Researcher: The target is a phosphotyrosine protein phosphatase I domain-containing protein: MKNVLFVCSQNRLRSPTAEQVFATYPNIEVASAGTNNDAETPLDAELVRWADIIFVMEKAHRGKLQRRFKSDLRARLICLDIPDEYDYMDPRLIEILKTKVPRFLPAAS

The starting binder is a nanobody, numbered sequentially rather than by an antibody scheme: QLQLVESGGGLVQAGGSMRLSCAASRNIEYLSMGWHRQAPGKQRELVAKIRNRLKLYADSVKGRFTISRDNTKNTVYLQMNSLKVEDTAVYYCAAFDFAENKDYWGQGTQVTVSS

Predicted complex (target, then binder):
């Protein structure tokens, strides 16, 4: 069982889509958050410590996370390089996530 | 459209407990649900939020309040224990629908904590 956290800026479009897409994926627990203080669920130290794997959408998110949470950051940190161009559950975004994410997740059994 | 109806408010003595309920008009499983409150003369503030297994609380209520939900009843709860006079406020149920990018609010329920 691995704890997987998806992070974007506002936690309204990209990271909630990722959370939804992988919600039933085996052997993981998923959550999402945003780096901005006004995000739907703002990222905090508790979430960072909870995660075993953190997926960020852009390099700027990685930099912000490393600066703000350096002492709490134990997770494997992966940048997906997914730009802010997609609405929630956009089929194109879903396909990108299904292509990029699974190779970092634990095996199905 | 999503309708939210709060219930369970009222008068309680300090140190007491009260449970608020928020009934939603449709499935809430994938919504971000929460409780906010507004005391007289103050700005509305977040009390608690629940999405999937993630629960968040304002520092002022940690250890005293618990948010939970029952997806089969489309209902969110706020269990409030060890109530203080400063918890007196109108409590609002709120939801955020990611697909619509839209916030929904209930009409509020008054909670009054007397000393």
């Amino acid at each position: 069982m691995k704890n997987v956290l998806f992070v974007c800026s506002q936690n309204r479009l990209r990271s909630p889509t990722a959370e939804q897409v992988f919600a039933t994926y085996p052997n993981i627990e998923v959550a999402s958050a945003g780096t901005n203080n006004d995000a739907e669920t703002p990222l905090d130290a508790e979430l960072v410590r909870w995660a075993d794997i953190i997926f960020v959408m852009e390099k700027a998110h990685r930099g912000k996370l490393q600066r703000r949470f350096k002492s709490d950051l134990r997770a494997r940190l992966i940048c997906l390089d997914i730009p802010d161009e997609y609405d929630y559950m956009d089929p194109r975004l879903i396909e990108i996530l299904k292509t990029k994410v699974p190779r970092f997740l634990p095996a199905a059994s | 459209q999503l309708q939210l109806v709060e219930s369970g408010g009222g008068l309680v003595q300090a140190g007491g407990s009260m449970r608020l309920s928020c009934a939603a008009s449709r499935n809430i499983e994938y919504l971000s649900m929460g409780w906010h409150r507004q005391a007289p003369g103050k700005q509305r503030e977040l009390v608690a939020k629940i999405r999937n297994r993630l629960k968040l609380y304002a520092d002022s209520v940690k250890g005293r309040f618990t948010i939970s939900r029952d997806n089969t009843k489309n209902t969110v709860y706020l269990q409030m224990n060890s109530l203080k006079v400063e918890d007196t406020a109108v409590y609002y149920c709120a939801a955020f629908d990611f697909a619509e990018n839209k916030d929904y609010w209930g009409q509020g329920t008054q909670v009054t904590v007397s000393s």

Where does it sit?

Modeller: Its CDR2 faces an acidic surface that includes the target's E19, E29 and E40, while CDR3 lies against the target's R12, P16 and Y88. Every structure and outcome here reflects a computed view of the interface, not a laboratory measurement.

Researcher: True or false: editing the binder with S32N and F96Q would cost it some binding.

Modeller: True, predicted binding falls sharply. In the starting binder, S32 in CDR1 hydrogen-bonds to target E40, and F96 in CDR3 rests against target R12 and E40. The edited design cannot be placed reliably. A longer side chain may spoil the hydrogen bond, or the ring may be missed, but the effects cannot be separated. The starting design remains the current lead.

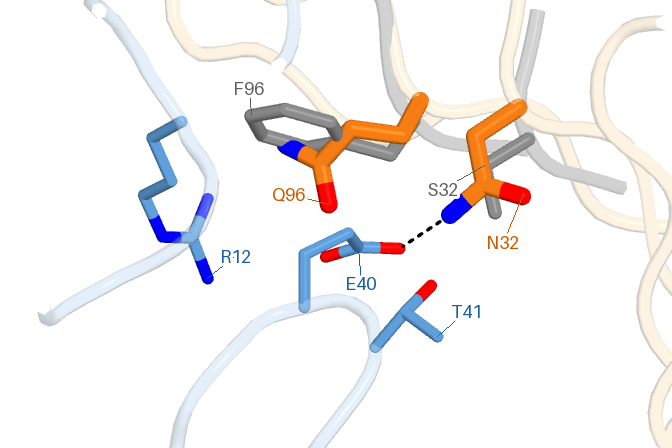
S32N and F96Q near target R12, E40 and T41, with old side chains in gray, new ones in orange and target residues in blue. Only one of the repeated predictions is pictured each time, with dashes for its possible hydrogen bonds; a bond that most other predictions lack is treated as absent in the text.

Researcher: Would R51Q leave the nanobody binding any differently?

Modeller: Yes, more weakly in the prediction. The binder's R51, in CDR2, forms a salt bridge with target E19 and hydrogen bonds with target N11, S32 and T41. Glutamine is shorter and neutral, so it probably cannot sustain that network, and no dependable pose emerges.

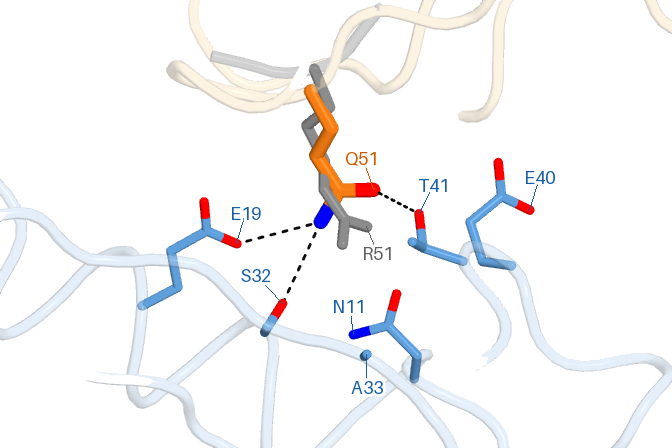
R51Q among target N11, E19, S32 and T41.

Researcher: Would you expect A99G to help the binder engage?

Modeller: No, predicted engagement is about the same. A99 in CDR3 leans on target Y88, which glycine only grazes. The methyl group apparently contributes little, and the edit is not kept.

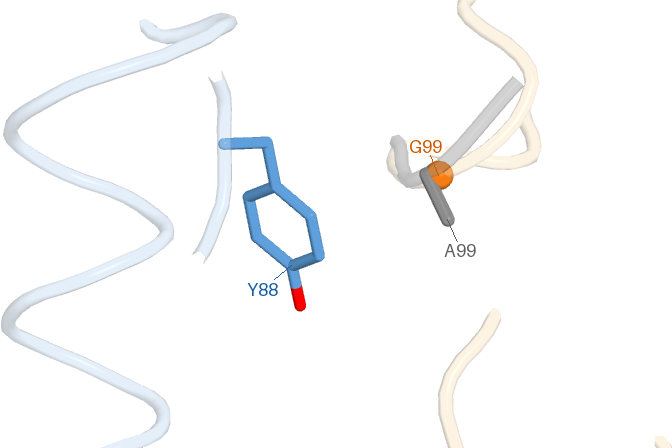
A99G beside target Y88.

Researcher: How would you tag A99Q with N101Y: better, worse or tie?

Modeller: Better, as modelled. Q99 keeps alanine's contact with target Y88. Further along CDR3, N101 hardly reaches target R12, whereas Y101 lies against both R12 and L13. The binder's D103 also gains a salt bridge to that arginine. A broad ring plausibly suits the flat end of arginine and the nonpolar leucine, though this design alone cannot divide the credit. Both edits enter the current lead.

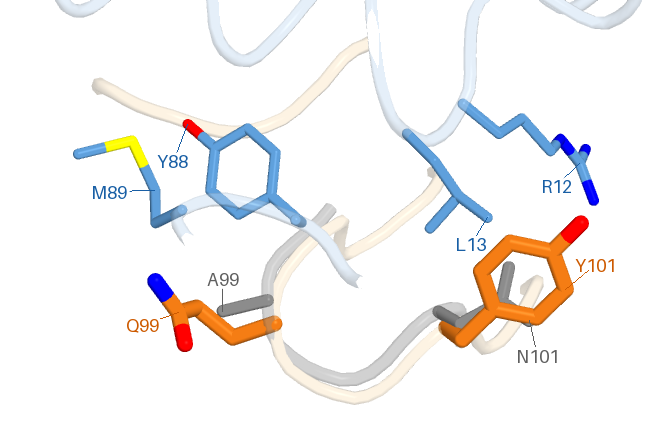
A99Q and N101Y with target R12, L13, Y88 and M89.

Researcher: Against that lead, does Q99Y make a tighter or a looser binder?

Modeller: Tighter, by prediction. Glutamine touches target Y88, and tyrosine extends the contact to M89. The ring may fit this aromatic and nonpolar patch better than the amide does. This design becomes the current lead.

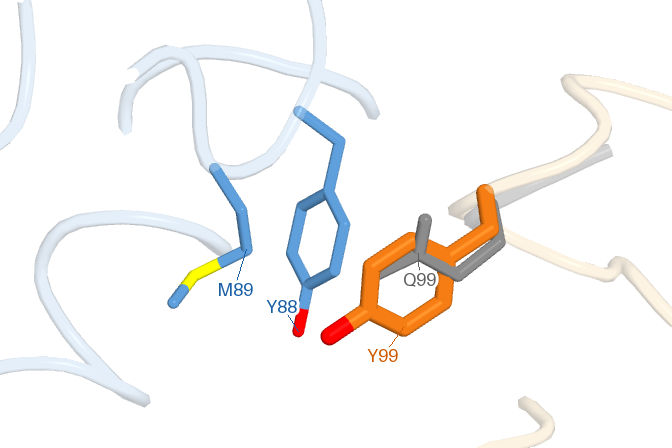
Q99Y next to target Y88 and M89.

Researcher: True or false: K49H with Y99W would cost some binding.

Modeller: True, the predicted loss is large. K49 in CDR2 makes a salt bridge with target E40 and a hydrogen bond to its backbone, while the shorter, mostly neutral histidine finds no lasting partner. The binder shifts, and W99 meets target Y25 instead of Y88 and M89. Either edit could drive that move, and neither is kept.

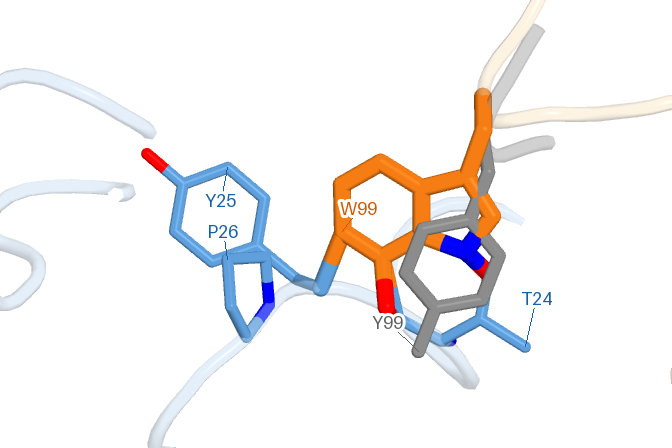
Y99W near target T24, Y25 and P26, with the old binder laid onto the new pose.

Researcher: Would R51S bind any differently from the current lead?

Modeller: Yes, it is expected to bind far more weakly. Arginine supplies the salt bridge to target E19 and hydrogen bonds to target N11 and S32, and with serine there is no trustworthy pose. Since glutamine also falls short, polarity alone seems insufficient here. Arginine's reach and charge probably matter.

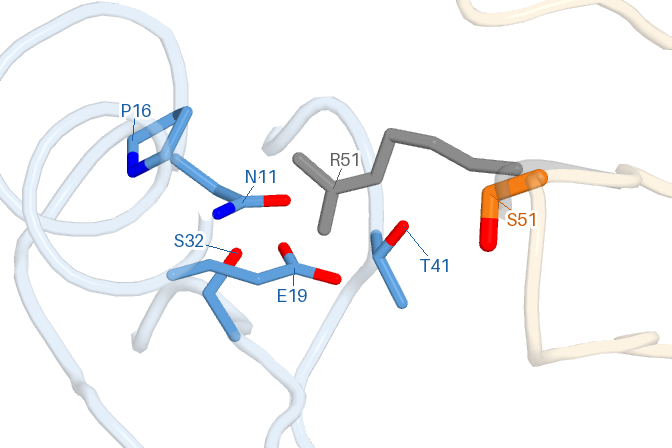
R51S laid onto the earlier design's pose, near target N11, P16, E19, S32 and T41.

Researcher: Would you expect L56W to help engagement?

Modeller: Yes, it is predicted to help greatly. L56 in CDR2 only skims the target loop bearing T41, P42 and D44. Tryptophan settles against T41 and P42, with hydrogen bonding to the P42 backbone and to D44. Its large ring and NH donor seem well matched to a loop offering both nonpolar surface and oxygen acceptors.

The binder's framework joins in, with L46 touching target P42 and K62 forming a salt bridge with target D44, although binder F98 loses contact with target E40. W56 is carried forward in the current lead.

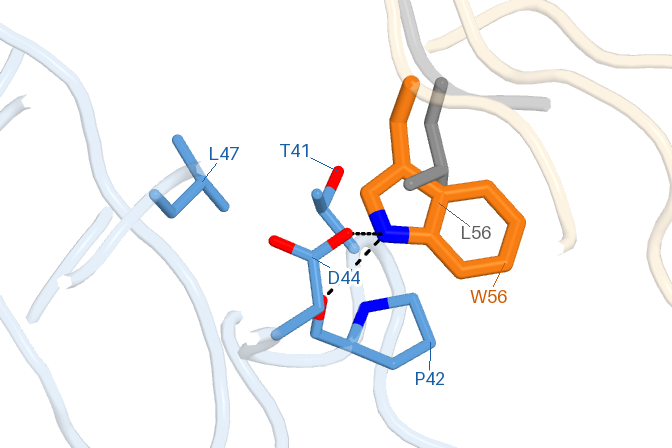
L56W with target T41, P42, D44 and L47.

Researcher: Better, worse or tie for K49F with F96Y?

Modeller: Far worse in the prediction. Phenylalanine removes the charge and hydrogen-bond donor that K49 offers target E40, and tyrosine adds a hydroxyl where F96 meets target R12 and E40. Lost pairing or crowding could be responsible, but the edits come together and the design has no reliable placement to inspect.

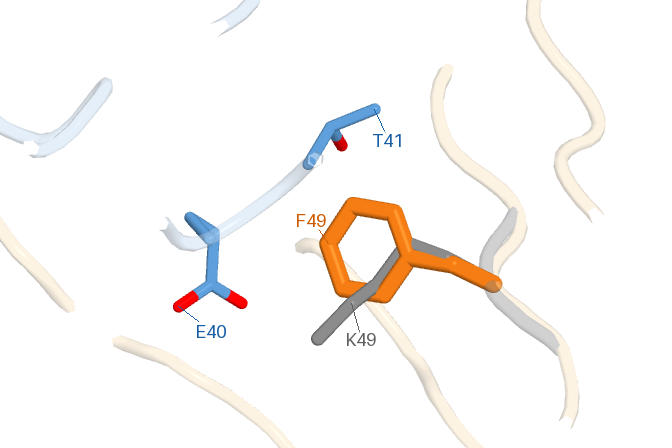
K49F laid onto the earlier design's pose, beside target E40 and T41.

Researcher: Is the W56I design tighter or looser than the current lead?

Modeller: Much looser, as computed. Isoleucine keeps the contact with target T41 but loses P42 and the hydrogen bonds. The framework contacts go too: binder L46 with target P42, and binder K62 with target D44 and E46. Binder F98 regains target E40, without making up the difference. As with leucine, being hydrophobic appears not to be enough.

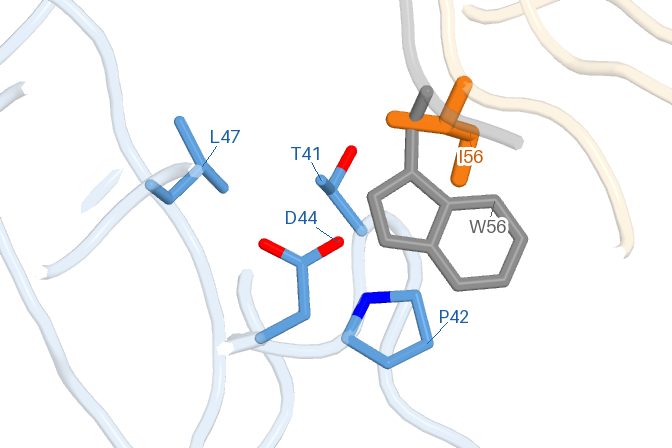
W56I with target T41, P42, D44 and L47.

Researcher: True or false: F98L would cost some binding.

Modeller: True, a great deal of predicted binding is lost. F98 in CDR3 nestles among target R12, P16 and Y88. Leucine touches the same residues, so the contacts do not explain the drop. The flat ring may simply fill the space better.

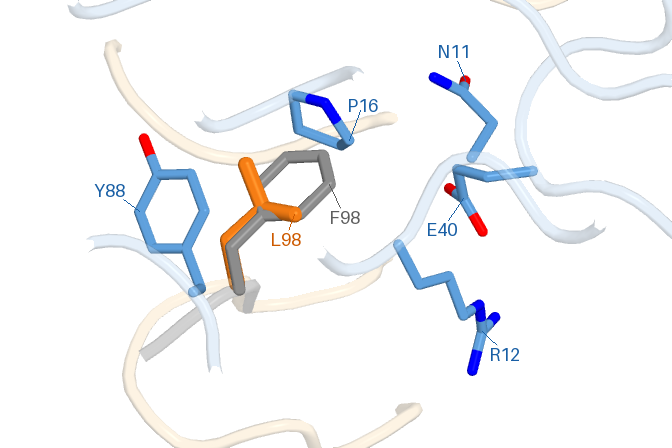
F98L among target R12, P16 and Y88.

Researcher: Would Y101N change how the nanobody binds?

Modeller: Yes, modelled binding weakens. Restoring asparagine gives up the contact with target L13 and leaves only a faint one with R12, though binder F98 again reaches target E40. This isolates position 101 and supports a contribution from the tyrosine itself, which stays.

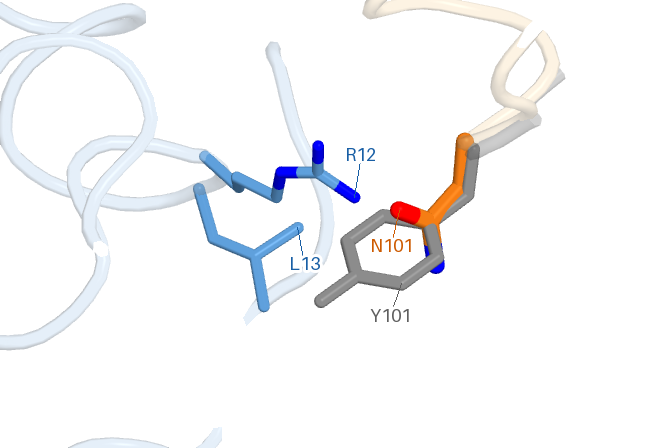
Y101N beside target R12 and L13.

Researcher: Should D103Q help the binder engage?

Modeller: No, predicted engagement seems unaffected. D103 in CDR3 has a salt bridge with target R12 but sits near the like-charged target E40. Glutamine removes that repulsion and hydrogen-bonds to R12 instead, so gain and loss may cancel. Elsewhere, binder R51 trades a hydrogen bond with target S32 for one with Y88, and binder F98 picks up target E40. The current lead keeps D103.

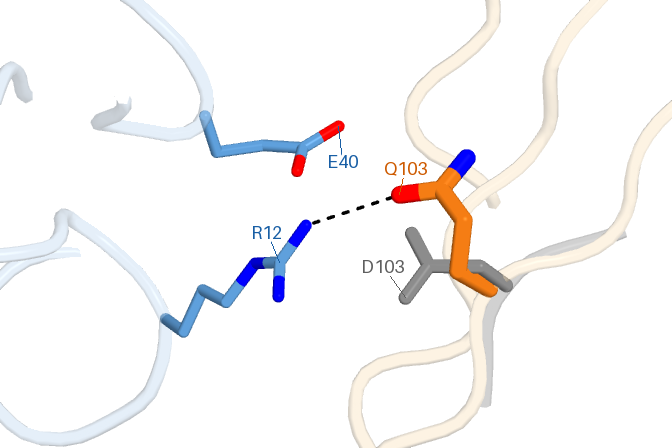
D103Q with target R12 and E40.

Researcher: Which tag fits Y99E: better, worse or tie?

Modeller: A predicted tie. Glutamate stays against target Y88 but loses M89. That cautions against crediting M89 for tyrosine's advantage over glutamine, and the contacts do not reveal why glutamate does as well as tyrosine. Y99 stays.

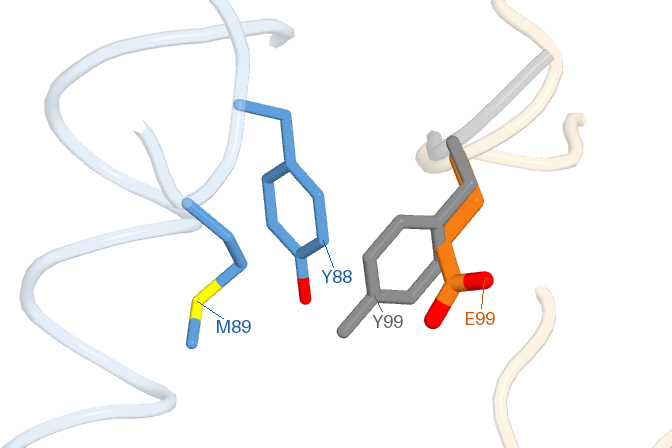
Y99E next to target Y88 and M89.

Researcher: Do N52D and Y57F together make a tighter or a looser binder?

Modeller: Looser, by prediction. Both sit in CDR2. N52 hydrogen-bonds to target E19, while D52 holds no stable contact. Position 57 just brushes target D44 with either ring. Replacing a donor with a negative charge beside glutamate is a plausible cause, but Y57F cannot be excluded.

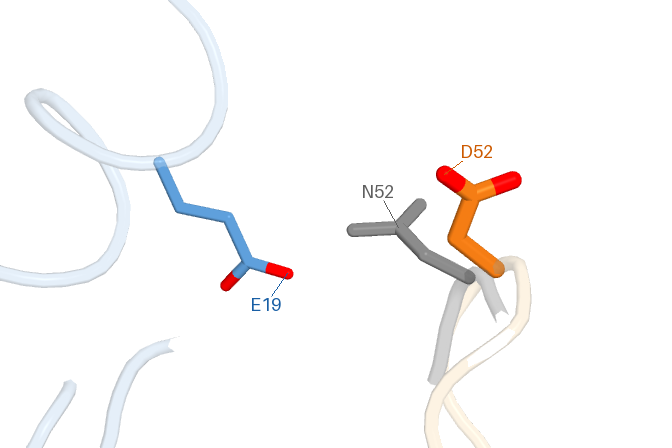
N52D beside target E19.

Researcher: True or false: F98W would cost some binding.

Modeller: True, and the computed loss is large. Tryptophan retains target R12, P16 and Y88 and adds E40. Binder Y101 gains contacts with the target's R12 backbone and Y88, and binder R53 with target E29. However, binder S32 no longer presses against target E40, binder Y99 leaves target Y88, and binder K62 loses its salt bridge to target E46. The larger ring may unsettle its neighbours, so added contacts need not mean a better fit.

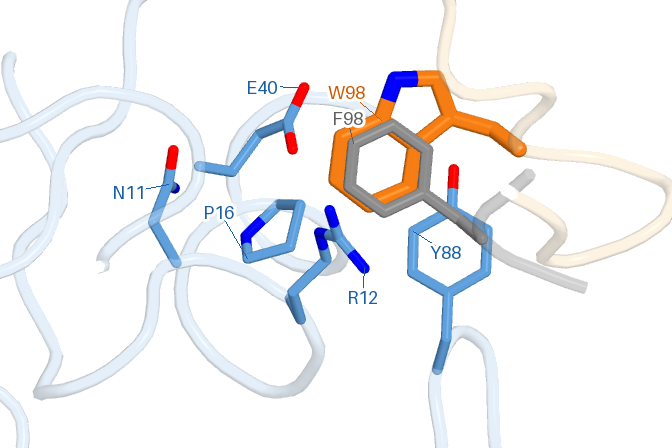
F98W among target R12, P16, E40 and Y88.

Researcher: Would L54T leave binding any different?

Modeller: No, predicted binding is essentially unchanged. L54 in CDR2 rests on target L47, while threonine makes only glancing contact with target E19, A31 and L47. That nonpolar contact seems dispensable, but the edit brings no gain and is not kept.

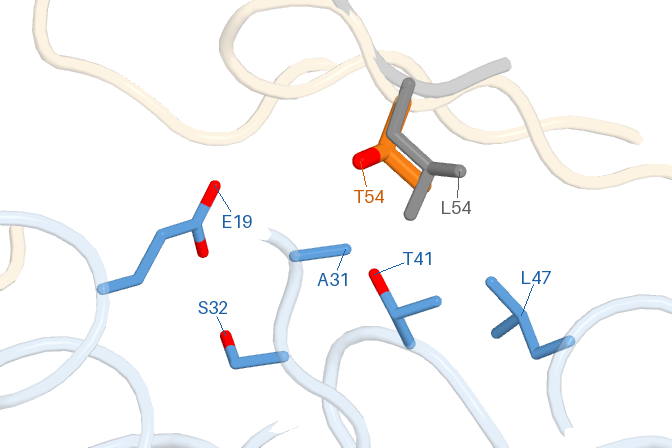
L54T near target E19, A31 and L47.

Researcher: Which design is best overall?

Modeller: The one carrying L56W, A99Y and N101Y, which has a confidently modelled interface and is predicted to bind far better than the start: QLQLVESGGGLVQAGGSMRLSCAASRNIEYLSMGWHRQAPGKQRELVAKIRNRLKWYADSVKGRFTISRDNTKNTVYLQMNSLKVEDTAVYYCAAFDFYEYKDYWGQGTQVTVSS

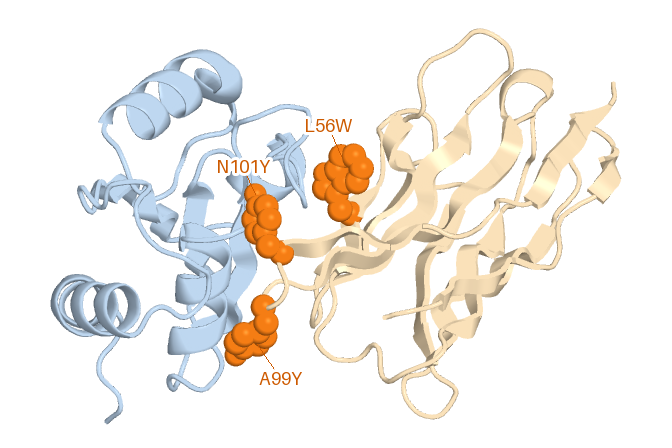
The final complex, with the target in pale blue, the binder in pale orange and side chains that differ from the start as orange spheres.

Researcher: What does this target want from a binder?

Modeller: In CDR2, the predictions favor arginine at 51 for the target's E19, N11 and S32, and tryptophan at 56 for packing and hydrogen bonding along the target's T41, P42 and D44. In CDR3, they favor phenylalanine at 98 among target R12, P16 and Y88, and tyrosine at 101 against target R12 and L13.

They also favor keeping the binder's S32, K49 and F96 around target E40, and its N52 by target E19, although that evidence comes only from paired edits. Binder positions 54, 99 and 103 are more tolerant, with tyrosine preferred to glutamine at 99.

The changes they discourage are shorter neutral side chains at 51, leucine or isoleucine at 56, a smaller aliphatic or bulkier aromatic group at 98, asparagine at 101 and, less certainly, a negative charge at 52.